# Fitting a minibinder to a Sporolactobacillus nitroreductase

Our target was a nitroreductase family protein from Sporolactobacillus, or possibly one domain of it.

Target sequence: MVTVLKMGKGGYIPMNGEFLKVITERKSIRSFDSSQKIDRSEMKQMLQEAGRAPSALNLQPWRFLVIESDEAKKKLRPLFFNDPKLLDSCAAMVAVLGDLQASEYKDTIYDMAVSEGLMPEEVRSREVKLIASLYSSMPRDTRLTDVSFNSALAAMQLMLVARAHGYETCPLGGFDKDHFGEAFGFNKERYLSLVLIAIGKPAEKGFESIRLDVEQISKWV

Its site combined a helical face with neighbouring loops, and against it we had an 84-residue minibinder.

Starting binder: STDAEDEILFEDSLEFLMDFLEYHAGIDFSEEQIEFLERTLREMLKERKERGEKDEDSLYKVLADLVYKFMAEFGYTISIFKLK

Here is the predicted structure of the unmutated complex.
């Protein structure tokens, strides 16, 4: 259904019907056309666009591992608890990890803010010092929650970005999170293995799924 | 250190911390919140001085600890920082 624009004096900002389809028609696709690959330049673009997700203090704690080679998929296979045909057919499996030491990027991030004219250098210098101290003192359970929440925003954005590029996705929690990171060279004391996102051209229509009514999950106050 | 230098440090540190929390967390401070920050920062800076600490790292540790005390006192969490 296309939303009908009503145009008058002063105009309305039109709803973006194509963007709404990206959001509302997203389904988890579990079978892909294995002949269709994703160019690395396009994957890099999709990851950059996913990285526009917001994060606390703009610390961007998500990390992406792109698993696209046959060798890397074979390495993933013993850690993958879902249908191996899903893994074999996707163009890439993107692991989203949470970096518990994301504050190490504070200097780089805030130097970029200064270079873009968004803050004075004196302010940047003092803020990065306070951020360093906040994160060195942060309780572990607070850090785990914060990093996981912010990284999930990038994971959700990646799935929508992939659809905007003509791909479909499947987010997967069914993998050996305890051993995944170190199998791929990520220190498990620093990196949380959060979710795998299969990306590719669909080879199935996907099953319909239901959502609770908004009145069941929402309260106005 | 002199009493004048101590007061300058207190006022500068308080101003910086309040600006940080207003900008990054959106806090509009109540009088009770300001009084808490003032009282607690003075006490913590006095304790820092009594430990003989004068380095910059110890100052920012005081400020970070004060943020966590403020959040606990007034029911804030680190997750309330603005997402950017």
């Amino acid at each position: 259904m296309v939303t009908v624009l009503k145009m008058g004096k002063g105009g309305y900002i039109p709803m973006n019907g194509e963007f709404l389809k990206v959001i509302t028609e997203r389904k988890s696709i579990r079978s892909f056309d294995s002949s269709q690959k994703i160019d690395r330049s396009e994957m890099k673009q999709m990851l950059q666009e996913a990285g526009r997700a917001p994060s606390a203090l703009n610390l961007q704690p998500w990390r992406f591992l792109v698993i696209e080679s046959d060798e890397a998929k074979k390495k993933l296979r013993p850690l993958f608890f879902n249908d191996p045909k899903l893994l074999d057919s996707c163009a890439a499996m993107v692991a989203v990890l949470g970096d518990l030491q994301a504050s190490e990027y504070k200097d780089t991030i805030y130097d970029m803010a200064v270079s873009e004219g968004l803050m004075p250098e004196e302010v940047r210098s003092r803020e990065v010092k306070l951020i360093a101290s906040l994160y060195s003192s942060m309780p572990r359970d607070t850090r785990l929650t914060d990093v996981s929440f912010n990284s999930a925003l990038a994971a959700m954005q990646l799935m929508l970005v992939a659809r905007a590029h003509g791909y479909e996705t499947c987010p997967l929690g069914g993998f050996d999170k305890d051993h995944f990171g170190e199998a791929f060279g990520f220190n498990k004391e620093r990196y949380l293995s959060l979710v795998l996102i299969a990306i590719g051209k669909p080879a199935e229509k996907g099953f319909e799924s239901i959502r609770l009514d908004v009145e069941q999950i929402s309260k106005w106050v | 250190s002199t009493d004048a230098e101590d007061e300058i440090l207190f006022e500068d540190s308080l101003e910086f911390l309040m600006d940080f929390l207003e900008y990054h967390a959106g806090i509009d401070f109540s009088e009770e919140q300001i009084e808490f920050l003032e009282r607690t920062l003075r006490e913590m800076l006095k304790e820092r001085k009594e430990r003989g600490e004068k380095d910059e790292d110890s100052l920012y540790k005081v400020l970070a600890d004060l943020v966590y005390k403020f959040m606990a006192e007034f029911g804030y969490t680190i997750s309330i920082f603005k997402l950017k």

The binder's first and third helices lay against the target's helical face, around R126, E127, L130 and L134, while its C-terminal tail reached the target loop from P54 to N58. Every structure and outcome here was computed, and none was tested in the laboratory.

## The helical face

We began with the binder substitutions S13D, F16L and Y68L, which were predicted to make it a far looser partner. No reliable bound arrangement emerged, so we cannot separate their effects. In helix 1, S13 had only grazed target R126, while F16 had rested on R126, E127 and L130. In helix 3, Y68 had covered target L134 and S137 to P139 and hydrogen-bonded to the L134 backbone, a bond leucine's side chain cannot make. The starting design remained the running best.

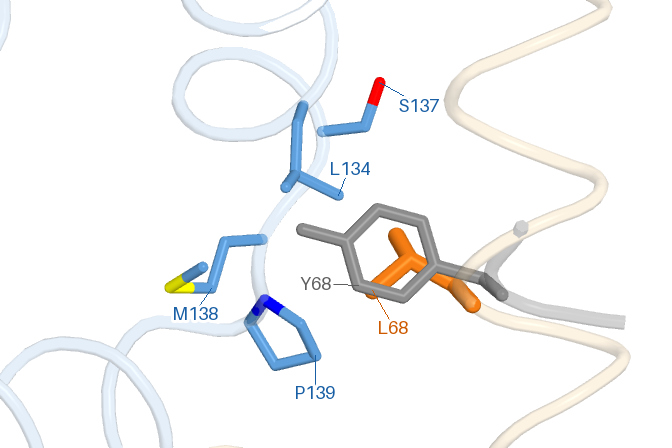
Y68L near target L134, S137, M138 and P139, with the old side chain gray, the new one orange and target residues blue. Here and below, any dashes link polar atoms that lie close in one sampled model; the discussion ignores those that don't recur across predictions.

Judged against the running best, F16D alone had a far looser predicted hold. The aspartate formed a salt bridge with target R126, but the ring's packing vanished, as did the links from binder D12 and Y60 to that arginine. Apparently a new charge pair could not replace a broad nonpolar surface, and F16 stayed.

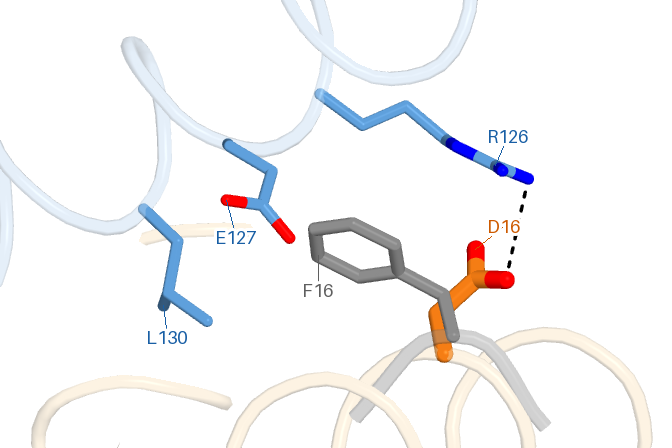
F16D beside target R126, E127 and L130.

In the modelling, D12N, F16L and D65N together appeared to compromise binding. Neutral N12 lost the salt bridge to target R126, the smaller L16 reached only R126, and binder Y60 lost its hydrogen bonds. Position 65, in helix 3, still just brushed target S137. The helix 1 changes seemed the likelier causes, and none of the three was kept.

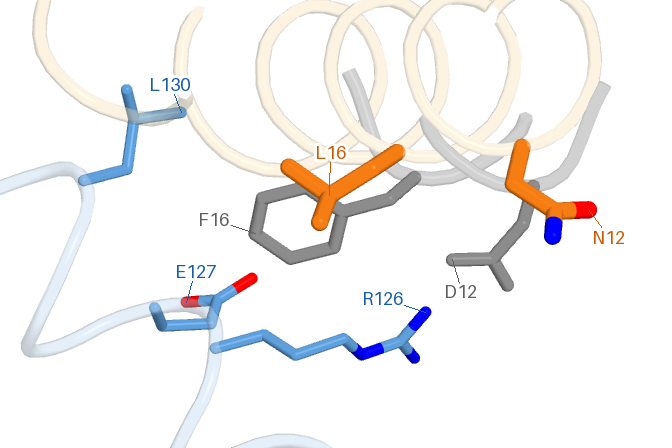
F16L and D12N near target R126, E127 and L130.

The predicted binding call for Y23R was essentially no change. This helix 1 tyrosine had made no steady contact, and arginine formed a salt bridge with target E127. Meanwhile binder H24 slipped off target Y110, perhaps offsetting any benefit. The running best stood.

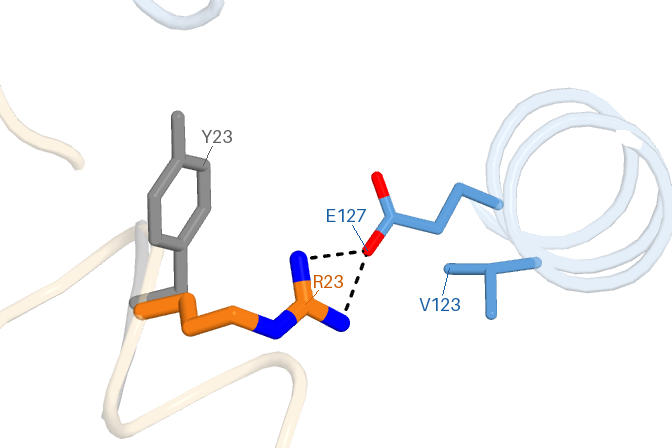
Y23R near target V123 and E127.

## Helix 3 and the binder's loops

Predicted binding with E56D, K61E and K84H resembled that of the running best, so these were set aside. In helix 3, the shorter D56 kept the salt bridge to target K129 but lost its packing, and E61 stayed marginal. At the tail's end, H84 added contact with target L57 and kept the hydrogen bond to S55, which ran between backbones and so needed no particular side chain.

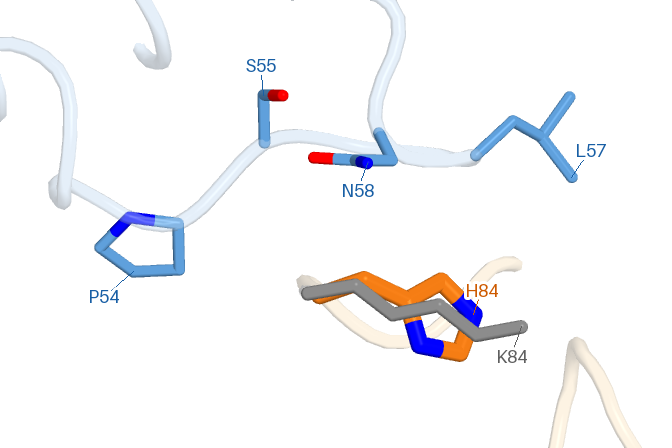
K84H beside target P54, S55, L57 and N58.

With K54N applied to the binder, binding was expected to stay flat. Neither residue at this loop position touched the target steadily, which probably explains it. We retained the lysine.

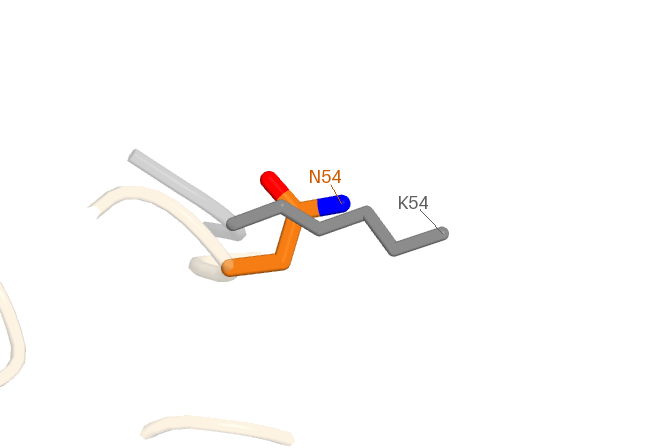
K54N, with no target residue close enough to be drawn.

Engineering in F81W left the binder, by prediction, much the same partner. The larger ring in the tail kept target L57 and L134 and added A56, while binder Y60 lost its backbone hydrogen bond to target S133. There seemed to be room for tryptophan but no net reward, so F81 remained.

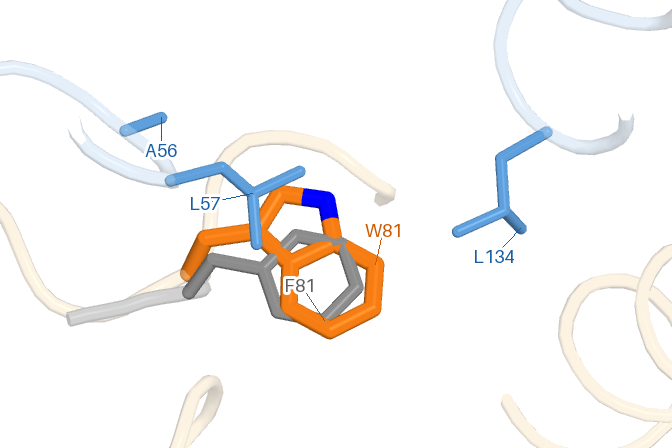
F81W against target A56, L57 and L134.

With L17Q, E56D and F81I, the modelled hold was looser than the running best's, and the set was dropped. Isoleucine kept target L57 but missed L134, which both aromatic residues had reached. Q17 still grazed target L130, though a polar group there might disturb helix 1's packing. D56 kept its salt bridge and had been tolerated in an earlier combination, so suspicion fell on the other two.

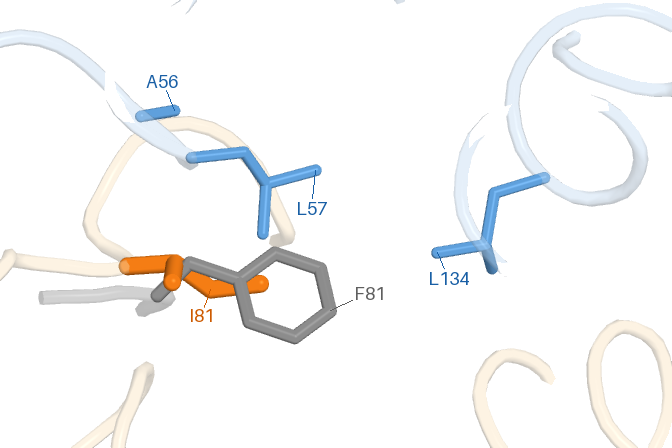
F81I near target A56, L57 and L134.

In the calculations, E38R, M71L and K84H appeared to be neutral. Positions 38, in helix 2, and 71, in helix 3, made no steady target contact before or after. H84 again added target L57 without evident benefit, and nothing was carried forward.

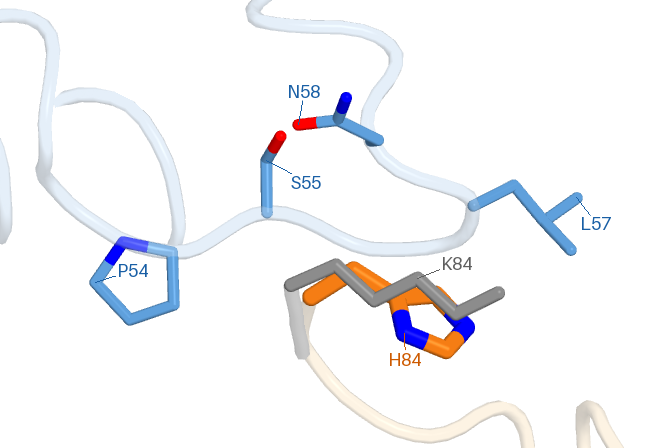
K84H near target P54, S55, L57 and N58.

The predicted call for I78W was a gain. In the loop after helix 3, isoleucine had merely brushed target T142. Tryptophan spread across target L57, L134, Y135, M138, T142 and D146, and hydrogen-bonded to D146. Its large ring, nonpolar but carrying a hydrogen-bond donor, seemed to suit an underfilled patch with a polar edge. This became the running best.

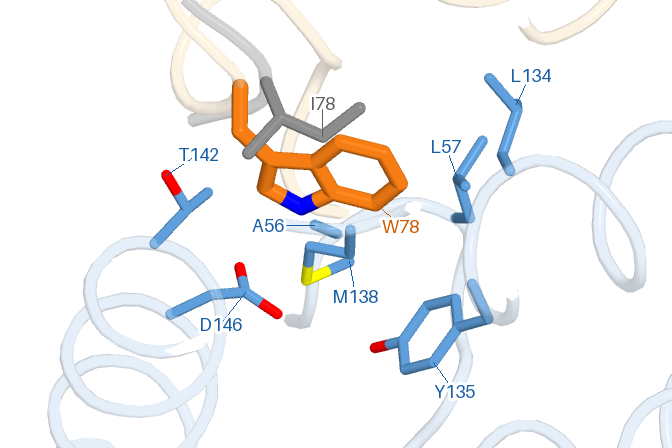
I78W among target L57, L134, Y135, M138, T142 and D146.

## The rim and the tail

Computed binding by the K61R variant was close to that of the running best. Lysine had skimmed target S133 and S137, and arginine skimmed only S133. This conservative swap at the rim of helix 3 apparently mattered little, and it was not adopted at this step.

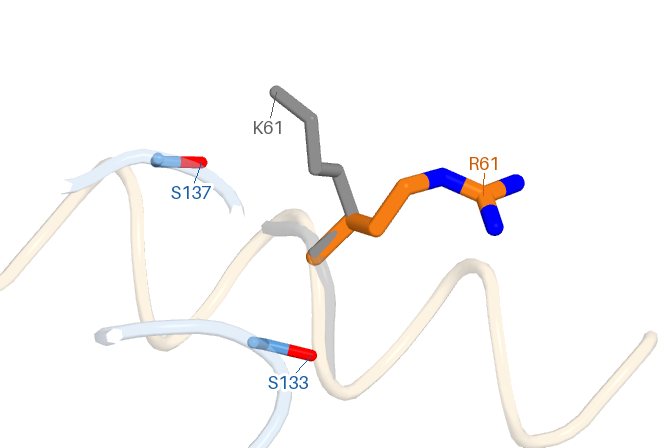
K61R near target S133 and S137.

With D19R, Y23R and K61R applied together, binding was predicted to go up, giving a new running best. R23 formed a salt bridge with target E127, R61 stayed peripheral, and R19, in helix 1, had no steady contact.

Notice that Y23R and K61R had each been neutral alone, although Y23R was tried before W78 was present. Making helix 1 more positive near target E127 may have helped, but the contacts did not settle which substitution mattered.

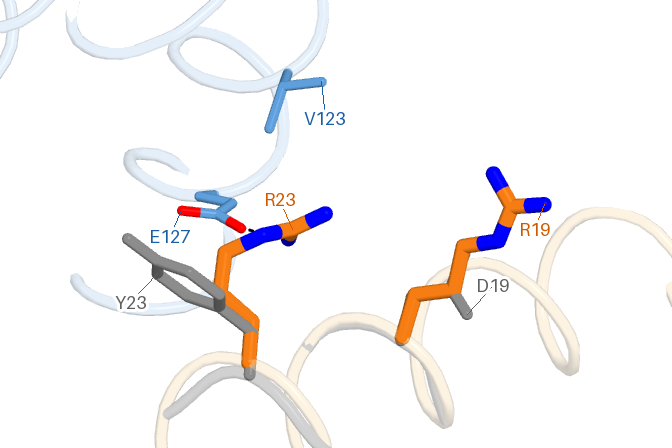
Y23R and D19R, with target V123 and E127.

Introducing F10Y, K82I and L83T was predicted to make a tighter partner, and all three joined the running best. Position 10, in helix 1, remained out of steady contact. I82 settled onto target P54, S55, A56 and F149, a largely nonpolar patch that lysine had hardly engaged, while T83 gave up the packing leucine had supplied.

The tail seemed to have reseated itself. Binder F81 gained a backbone hydrogen bond with target L57, and W78 left L57 and switched its hydrogen bond from target D146 to Y135. I82 was a plausible driver, but it was never tried alone.

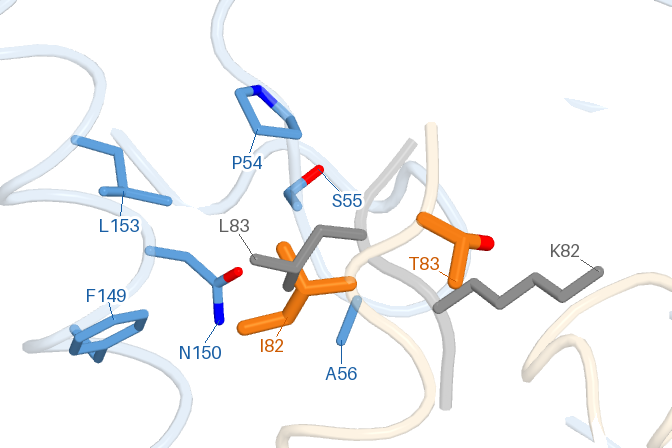
K82I and L83T near target P54, S55, A56 and F149.

## Around the target's R126 and L130

Against that running best, F16R, R23Q and V67A gave a far looser predicted hold and were discarded. R16 put positive charge beside target R126, and binder D12 and Y60 lost their bonds to it. Q23 gave up the salt bridge to target E127, and A67, in helix 3, was too short to pack on L134. Blame could not be apportioned, but position 16 had now fared badly with either charge, suggesting that the ring's packing was what counted.

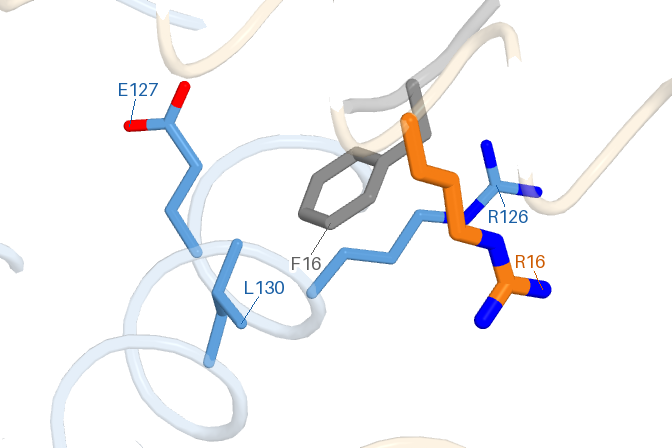
F16R near target R126, E127 and L130.

In the modelling, D12S, F20A and Y60N appeared to compromise binding severely. S12 lost the salt bridge to target R126. F20 had covered target E127, L130, I131 and L134, which alanine could scarcely reach. N60 kept only target K129, losing tyrosine's packing on L130 and its hydrogen bonds. Together these smaller residues probably hollowed out the interface, and the running best stood.

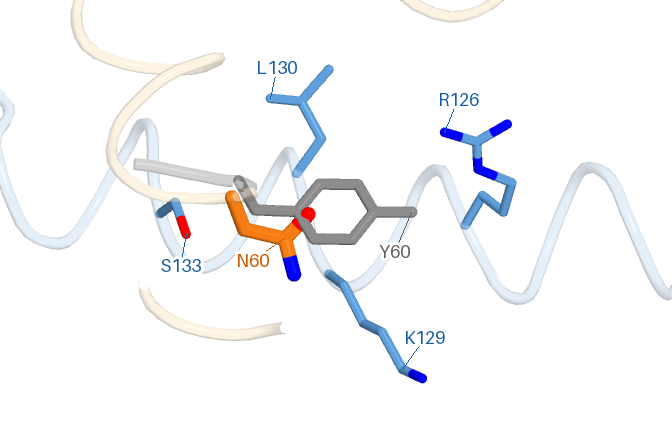
Y60N near target R126, K129, L130 and S133.

The predicted call for the reversion R61K was no real change. Lysine again skimmed target S133 and S137, and binder Y60 regained packing on target R126. Either basic residue seemed acceptable at this rim position, and R61 stayed.

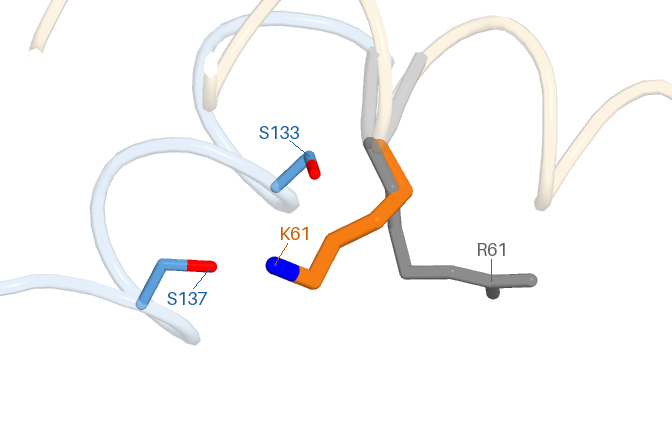
R61K near target S133 and S137.

## The whole interface

The best design overall carried F10Y, D19R, Y23R, K61R, I78W, K82I and L83T. It was predicted to bind far better than the start, with a confidently modelled interface.

Final binder: STDAEDEILYEDSLEFLMRFLERHAGIDFSEEQIEFLERTLREMLKERKERGEKDEDSLYRVLADLVYKFMAEFGYTWSIFITK

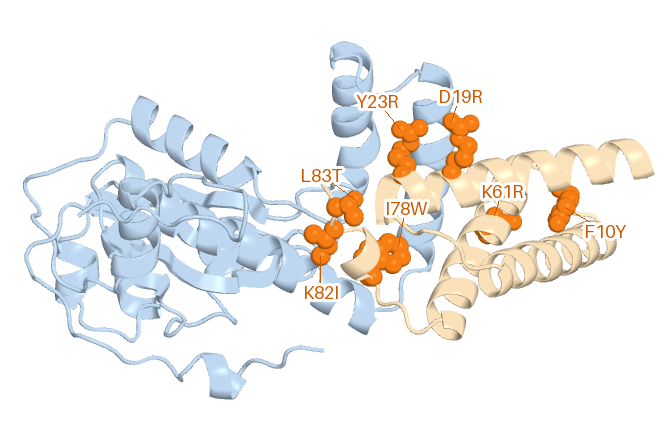
The final complex, with the target pale blue, the binder pale orange and side chains that differ from the start as orange spheres.

So what did this target want? The predictions favored an aromatic cover over its L130 and L134 face, from binder F16, F20, Y60 and Y68, with nonpolar V67 alongside. Of these, only F16 was changed on its own. They favored tryptophan at 78, against target Y135 and M138, and a tail with an aromatic residue at 81 and nonpolar isoleucine at 82.

Around that core, the favored design paired binder D12 with target R126, R23 with E127 and E56 with K129, while binder H24 hydrogen-bonded to target E127. A new salt bridge alone brought no predicted gain, and changes at binder positions 54, 61 and 84 seemed to matter little. Above all, the predictions argued against putting a charge at position 16 or shrinking the aromatic side chains at the heart of the interface.